The binder covered a surface of a bacterial peptidyl-prolyl cis-trans isomerase where aromatic and charged side chains from strands and short helices met the neighboring loops. It was an 83-residue helical minibinder, and it reached this surface with its first helix, its third helix and the loop leading into the third. All structures and effects on binding described here were computed, not measured.

Target sequence: MKRMKQLFLTLSFFFFVTGLSAEELLIQDTKQGLGKEAIRGTTVVVHYTGKLTNGKVFDSSVDRGEPFSFQLGQGQVIQGWERGIMGMKEGGKRKLTIPPKYGYGDRAVGPIPANSTLVFDVELIKVK

Starting binder, the initial baseline: MSEFEKLLKEAYKIKEKAKEKPSKELIEKALKILNQVEEMLDNGEPNMEDYGGGFAKPNIKSQIKFYKRQLEELEKEYDKEQQ

Here is the predicted structure of the unmutated complex.
């Protein structure tokens, strides 16, 4: 039993060290929603907090108390959001880890350096 | 790096400096730059092709509002402590 745990942890560490997942959009449901589904063409209303990988917050709708609204599938937001919010249901929460190619790429935006990985906590408030 | 990108980055840096060592000068300078970049967005700058479309304007405007609110709160605290 203990040797099996040791081997399992070693294999998990090996996969992280390869770095192949660093270029993938990671979508982690942290709470399943039960309401209407966000699909292409719907207007979604979200609360979010955006962080750099060092934990620095660069934007938050929660701190403003003002939800953010946009239409899915119109290219209005970064591709990490388009792909990462698609399929959420109202009341759901996701953590999105967005590599540069699905974020801002090689461009700097305010405190966000070029080639940044972005981490968003997103709550889907409403689908219209 | 475009003028818009430079100004937004500068405004953010000044905001962070004002949080560490508050001064009326730093707060007002950051707010002035944030108003300038917001006006640039309203006038169609920067070119959307430079940003690959969609996230630039709505989310950047939201980000600017976020920073302006932080600076306004800092200004209130600074003014109150000077009384």
């Amino acid at each position: 039993m203990k040797r099996m745990k040791q081997l399992f942890l070693t294999l998990s560490f090996f996969f992280f060290v390869t770095g192949l997942s660093a270029e993938e959009l990671l979508i982690q449901d942290t709470k399943q929603g039960l309401g209407k589904e966000a699909i292409r063409g719907t207007t979604v209303v979200v609360h979010y907090t955006g962080k750099l990988t060092n934990g620095k917050v660069f934007d938050s709708s929660v701190d403003r108390g003002e939800p953010f609204s946009f239409q899915l599938g119109q290219g209005q937001v970064i591709q990490g959001w388009e792909r990462g919010i698609m399929g959420m249901k109202e009341g759901g929460k996701r953590k999105l880890t967005i590599p540069p190619k699905y974020g801002y790429g090689d461009r700097a935006v305010g405190p966000i350096p070029a080639n940044s990985t972005l981490v968003f906590d997103v709550e889907l408030i409403k689908v219209k | 790096m475009s003028e818009f990108e430079k100004l937004l980055k500068e405004a953010y840096k000044i905001k962070e400096k004002a949080k560490e060592k508050p001064s009326k000068e730093l707060i007002e300078k950051a707010l002035k730059i944030l108003n300038q970049v917001e006006e640039m967005l309203d006038n169609g700058e920067p070119n959307m092709e430079d940003y690959g479309g969609g996230f630039a304007k709505p989310n950047i405007k939201s980000q600017i509002k976020f920073y302006k609110r932080q600076l306004e709160e800092l200004e209130k605290e600074y003014d109150k402590e000077q009384q």

## Round 1: S62D

Binder S62, in helix 3, hydrogen-bonded to target R64 and lay against target F68. With aspartate there, predicted binding was weaker. The variant could not be placed reliably, but a carboxylate may have been costly beside the aromatic ring and the target's acidic D59.

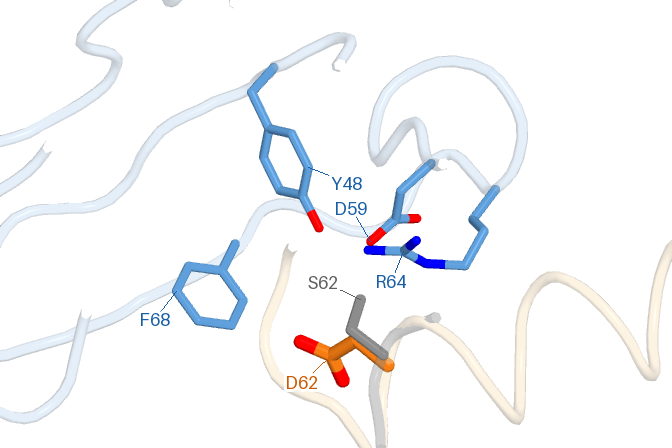
S62D overlaid on the baseline pose, with the old side chain gray, the new one orange and target Y48, D59, R64 and F68 blue. In every panel, a dashed line is a polar contact in that particular model; some don't hold up in repeat predictions, and the text doesn't count them.

## Round 2: F66V

The ring of binder F66, in helix 3, spread across target V57, F58, D59, S60 and D63. F66V was a poorer predicted binder, with no dependable pose. Valine was probably too short to cover that patch, and its branching suits helices poorly.

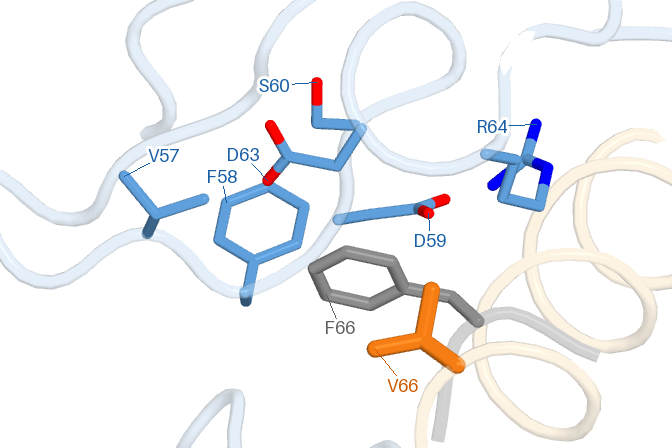
F66V beside target V57, F58, D59, S60 and D63.

## Round 3: F66R

Arginine next replaced the same binder ring over target V57 to S60 and D63. Predicted affinity decreased, and the binding geometry was uncertain. Taken with valine, this suggested that the patch preferred a broad nonpolar face, which length alone could not supply.

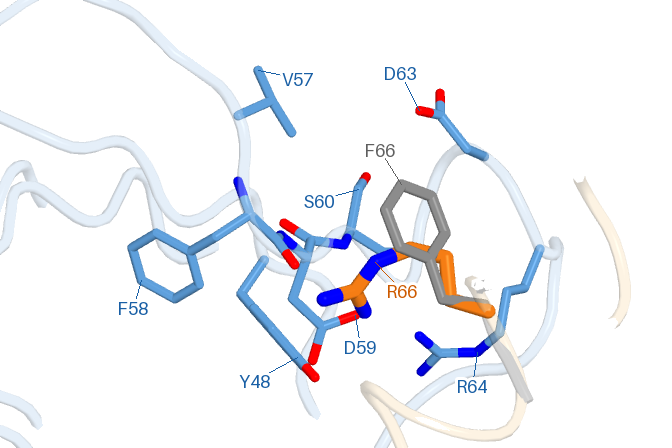
F66R overlaid on the baseline pose near target F58, D59, S60 and D63.

## Round 4: I60V

This mutation trimmed one carbon from binder I60, which touched target V109 from helix 3. It was predicted to be tolerated, with no clear gain, so I60 stayed. Valine still reached V109, and binder A56 now met target V77. The extra carbon seemed dispensable.

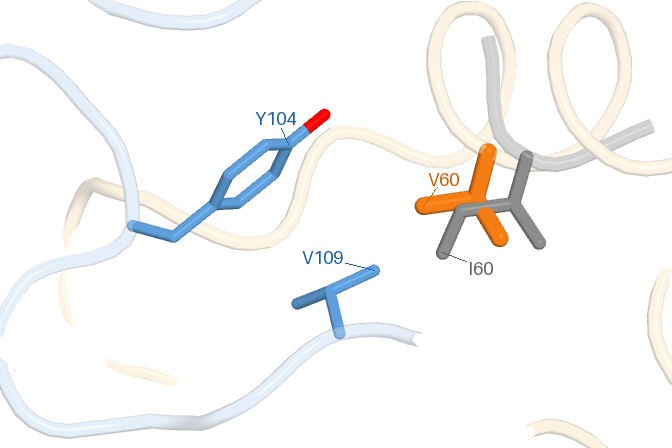
I60V with target Y104 and V109.

## Round 5: E16D

Binder E16, in helix 1, had no persistent contact with the target. Shortening it to aspartate was expected to reduce affinity. No reliable pose emerged and the contacts offered no explanation, although aspartate generally stabilizes helices less well than glutamate.

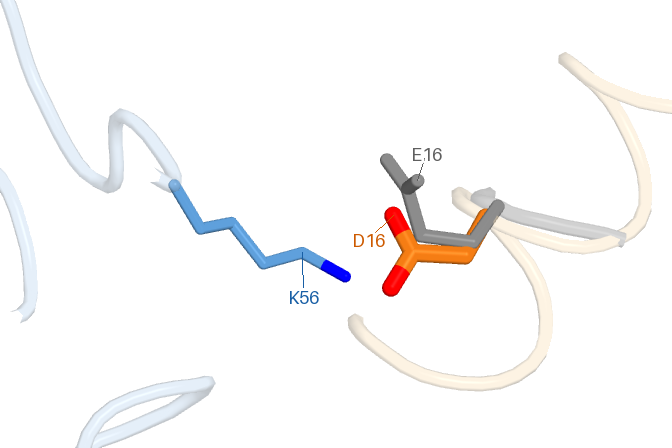
E16D overlaid on the baseline pose, with target K56.

## Round 6: N59F

From helix 3, binder N59 only grazed target D59, F68, Q76, V77, W81 and Y104. Phenylalanine left predicted affinity about the same and was not kept. Its ring nestled among target Y48, F68, I78, W81 and F120, so the added burial may have been offset by losing the polar amide.

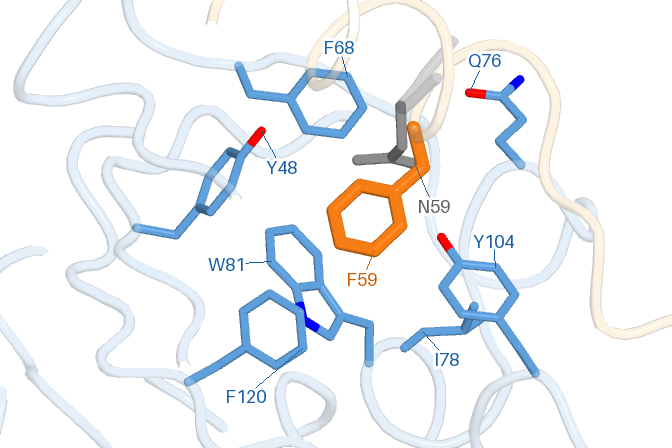
N59F among target Y48, F68, I78, W81 and F120.

## Round 7: N59S

Serine put a shorter polar group at binder position 59, where asparagine had brushed the target's aromatic pocket. This variant was a poorer predicted binder. Its placement was unclear, but serine probably reached too little of the pocket.

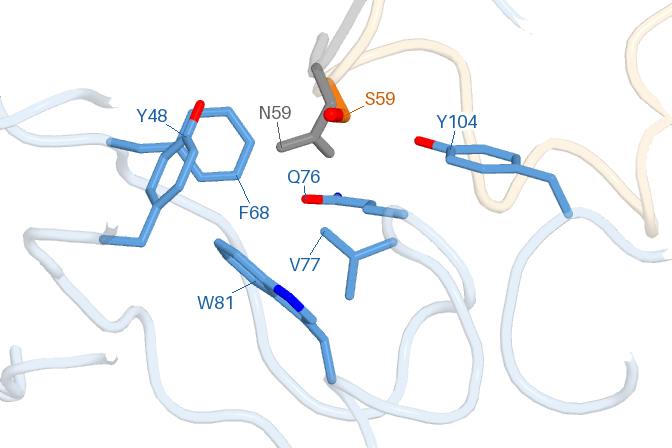
N59S with target F68, Q76, V77, W81 and Y104.

## Round 8: N59G

Glycine removed binder N59's side chain from the edge of that pocket altogether. The mutation was predicted to be damaging and gave no trustworthy pose. Alongside serine and phenylalanine, it suggested that some bulk was needed here, and glycine may also have loosened the helix.

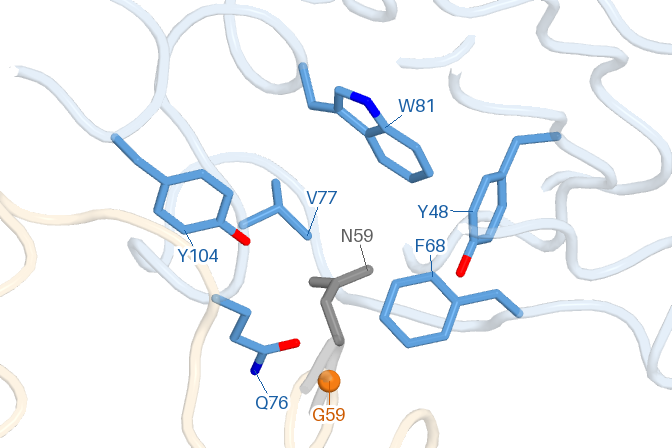
N59G with target F68, Q76, V77, W81 and Y104.

## Round 9: E16W

Binder E16, which lacked a steady partner on the target, became tryptophan. Predicted binding was weaker, and the complex was poorly defined. Again the contacts did not account for it. Since both a smaller acid and a large aromatic fared worse, glutamate may have been supporting the binder's own helix.

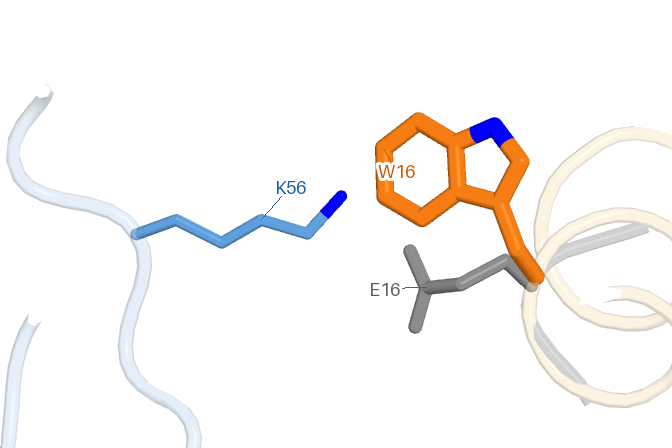
E16W overlaid on the baseline pose, with target K56.

## Round 10: S62Y

Tyrosine replaced binder S62 beside target R64 and F68, moving the hydroxyl to the end of a ring. Predicted affinity decreased, with no convincing pose. Like aspartate, tyrosine is larger than serine, so crowding could explain both results.

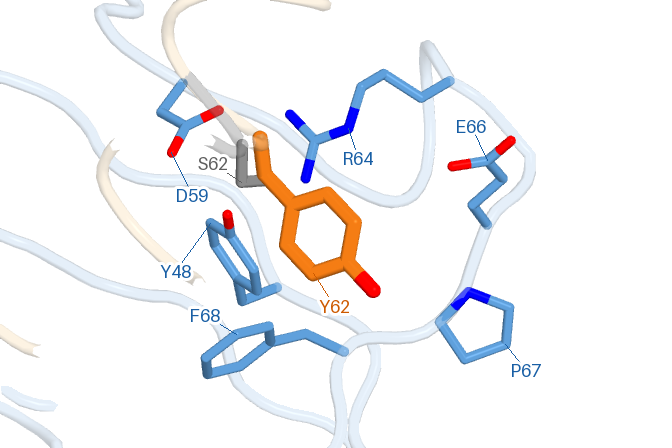
S62Y overlaid on the baseline pose near target Y48, R64 and F68.

## Round 11: R69S

Binder R69, farther along helix 3, hydrogen-bonded to the backbone of target R64. Serine there made a far better predicted binder, which became the baseline.

S69 rested against target R64. Elsewhere, binder F55 gained contact with target G75 and binder N59 with target I78, while binder Y12 lost its hydrogen bond to target K56. Removing a positive charge next to the target's arginine plausibly relieved repulsion and let the helix settle, outweighing the lost hydrogen bonds.

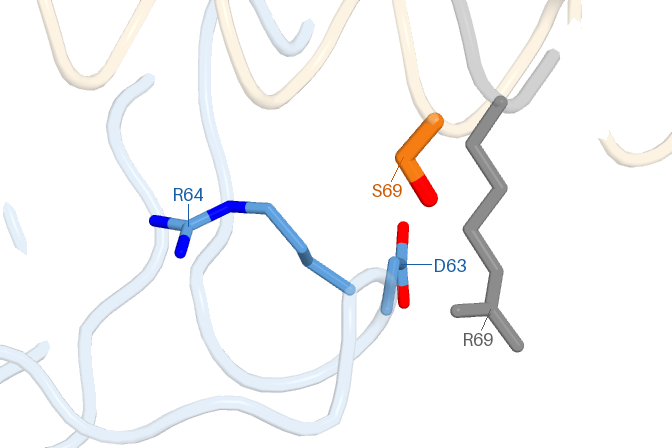
R69S beside target D63 and R64.

## Round 12: Y12W

In the R69S baseline, binder Y12 leaned on target P111 from helix 1. Tryptophan was expected to enhance affinity and was carried forward. W12 touched both target K56 and P111, and binder Q63 gained a hydrogen bond to the backbone of target V109. The wider indole probably spanned the proline ring and the lysine's nonpolar stem more fully.

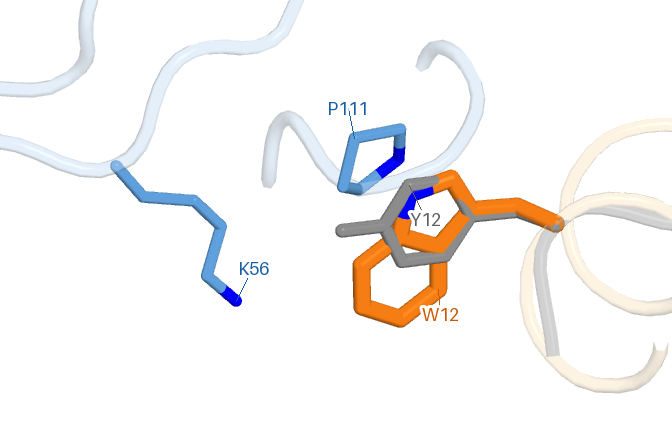
Y12W with target K56 and P111.

## Round 13: F55G

Binder F55, in the loop before helix 3, lay against target G75 in this baseline. When it became glycine, predicted affinity increased, and the mutation joined R69S and Y12W.

G55 formed backbone-to-backbone hydrogen bonds with target V77 and I78, and binder Y51 gained contact with target Y104. Losing the ring, together with glycine's conformational freedom, likely let the two main chains approach closely enough to pair.

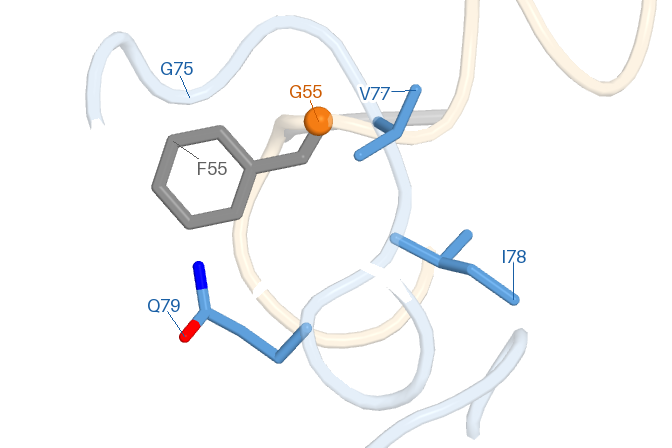
F55G alongside target G75, V77, I78 and Q79.

## Round 14: N59Q

By now binder N59 contacted target V77, I78 and Y104 and hydrogen-bonded to the I78 backbone. Lengthening it to glutamine weakened predicted binding, so asparagine stayed.

Q59 kept that hydrogen bond but traded target Y104 for W81. Binder Q63 gained contact with target F58 and a hydrogen bond to target Y104. However, binder G55 lost its bond to target V77, and binder Y51 and P58 parted from target Y104 and Q76, respectively. The extra methylene may have pushed the neighboring loop out of position.

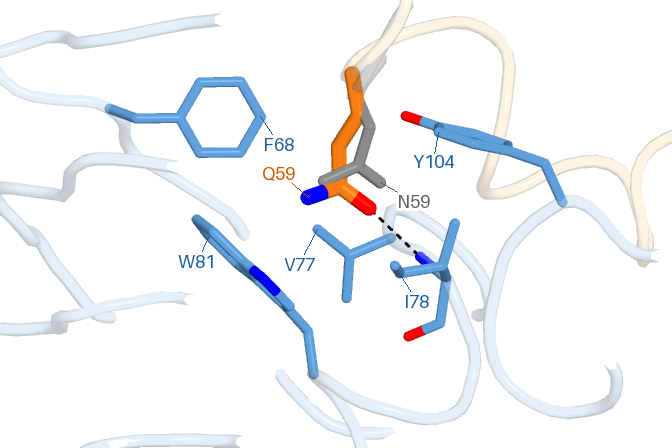
N59Q among target V77, I78, W81 and Y104.

## Round 15: P58M

Binder P58, early in helix 3, touched target Q76. Methionine was predicted to be tolerated but brought no clear advantage, and the baseline kept proline. M58 reached target F68 as well as Q76. Binder G55 switched a backbone hydrogen bond from target V77 to G75, and binder Y51 and N59 both lost target Y104. Gains and losses apparently canceled.

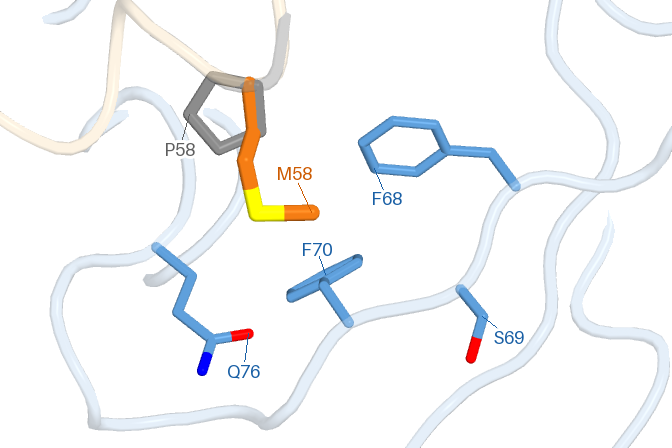
P58M with target F68, S69, F70 and Q76.

## Round 16: S62K

Binder S62 now hydrogen-bonded to target Y48 and R64 while still touching target F68. Lysine made a far poorer predicted binder and was not kept. The pose was too uncertain to interpret, but a long cation would probably crowd this site, as suspected for aspartate and tyrosine, and might also repel target R64.

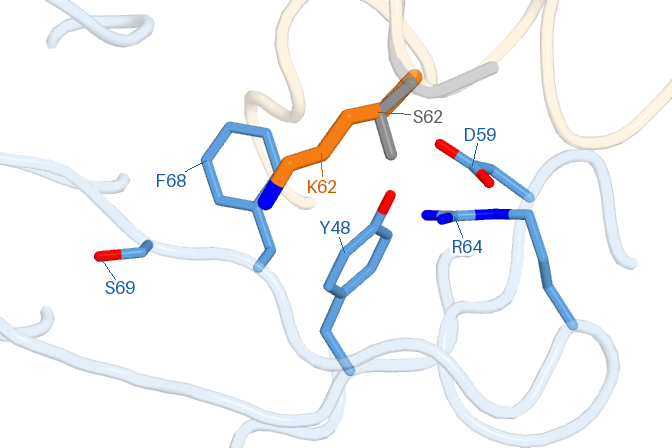
S62K overlaid on the baseline pose near target Y48, D59, R64 and F68.

## What the predictions favored

The best design carried Y12W, F55G and R69S. It was a far better predicted binder than the start, and its interface was modelled with confidence.

Final binder: MSEFEKLLKEAWKIKEKAKEKPSKELIEKALKILNQVEEMLDNGEPNMEDYGGGGAKPNIKSQIKFYKSQLEELEKEYDKEQQ

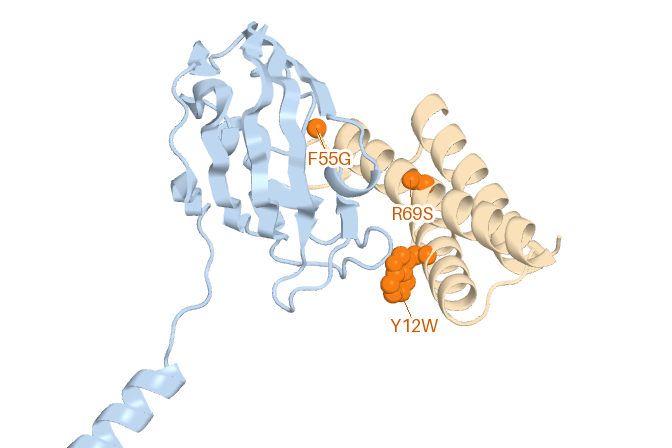
The whole final complex, with the target pale blue, the binder pale orange and the side chains that differ from the start as orange spheres.

The predictions favored an interface centered on binder helix 3. They preferred a small hydrogen-bonding serine at 62, an aromatic ring at 66 over the target strand, and a small neutral residue at 69 beside target R64. At 59, asparagine reached the backbone of target I78, although phenylalanine did about as well in the starting design. Position 60 accepted isoleucine or valine, and 58 accepted proline or methionine.

Outside that helix, they favored glycine at binder position 55 for backbone pairing with target V77 and I78, and a broad aromatic at 12 against target P111. Salt bridges from binder E5 and D50 to target R107 were present in both the starting and final models, as were the contacts of binder Y67 with target F58 and P111, but these positions were never varied.

The changes to avoid in the binder, as predicted, were larger or charged residues at 62, valine or arginine at 66, arginine at 69, and glycine, serine or glutamine at 59. Binder E16 was also best left alone, even though it made no steady contact with the target.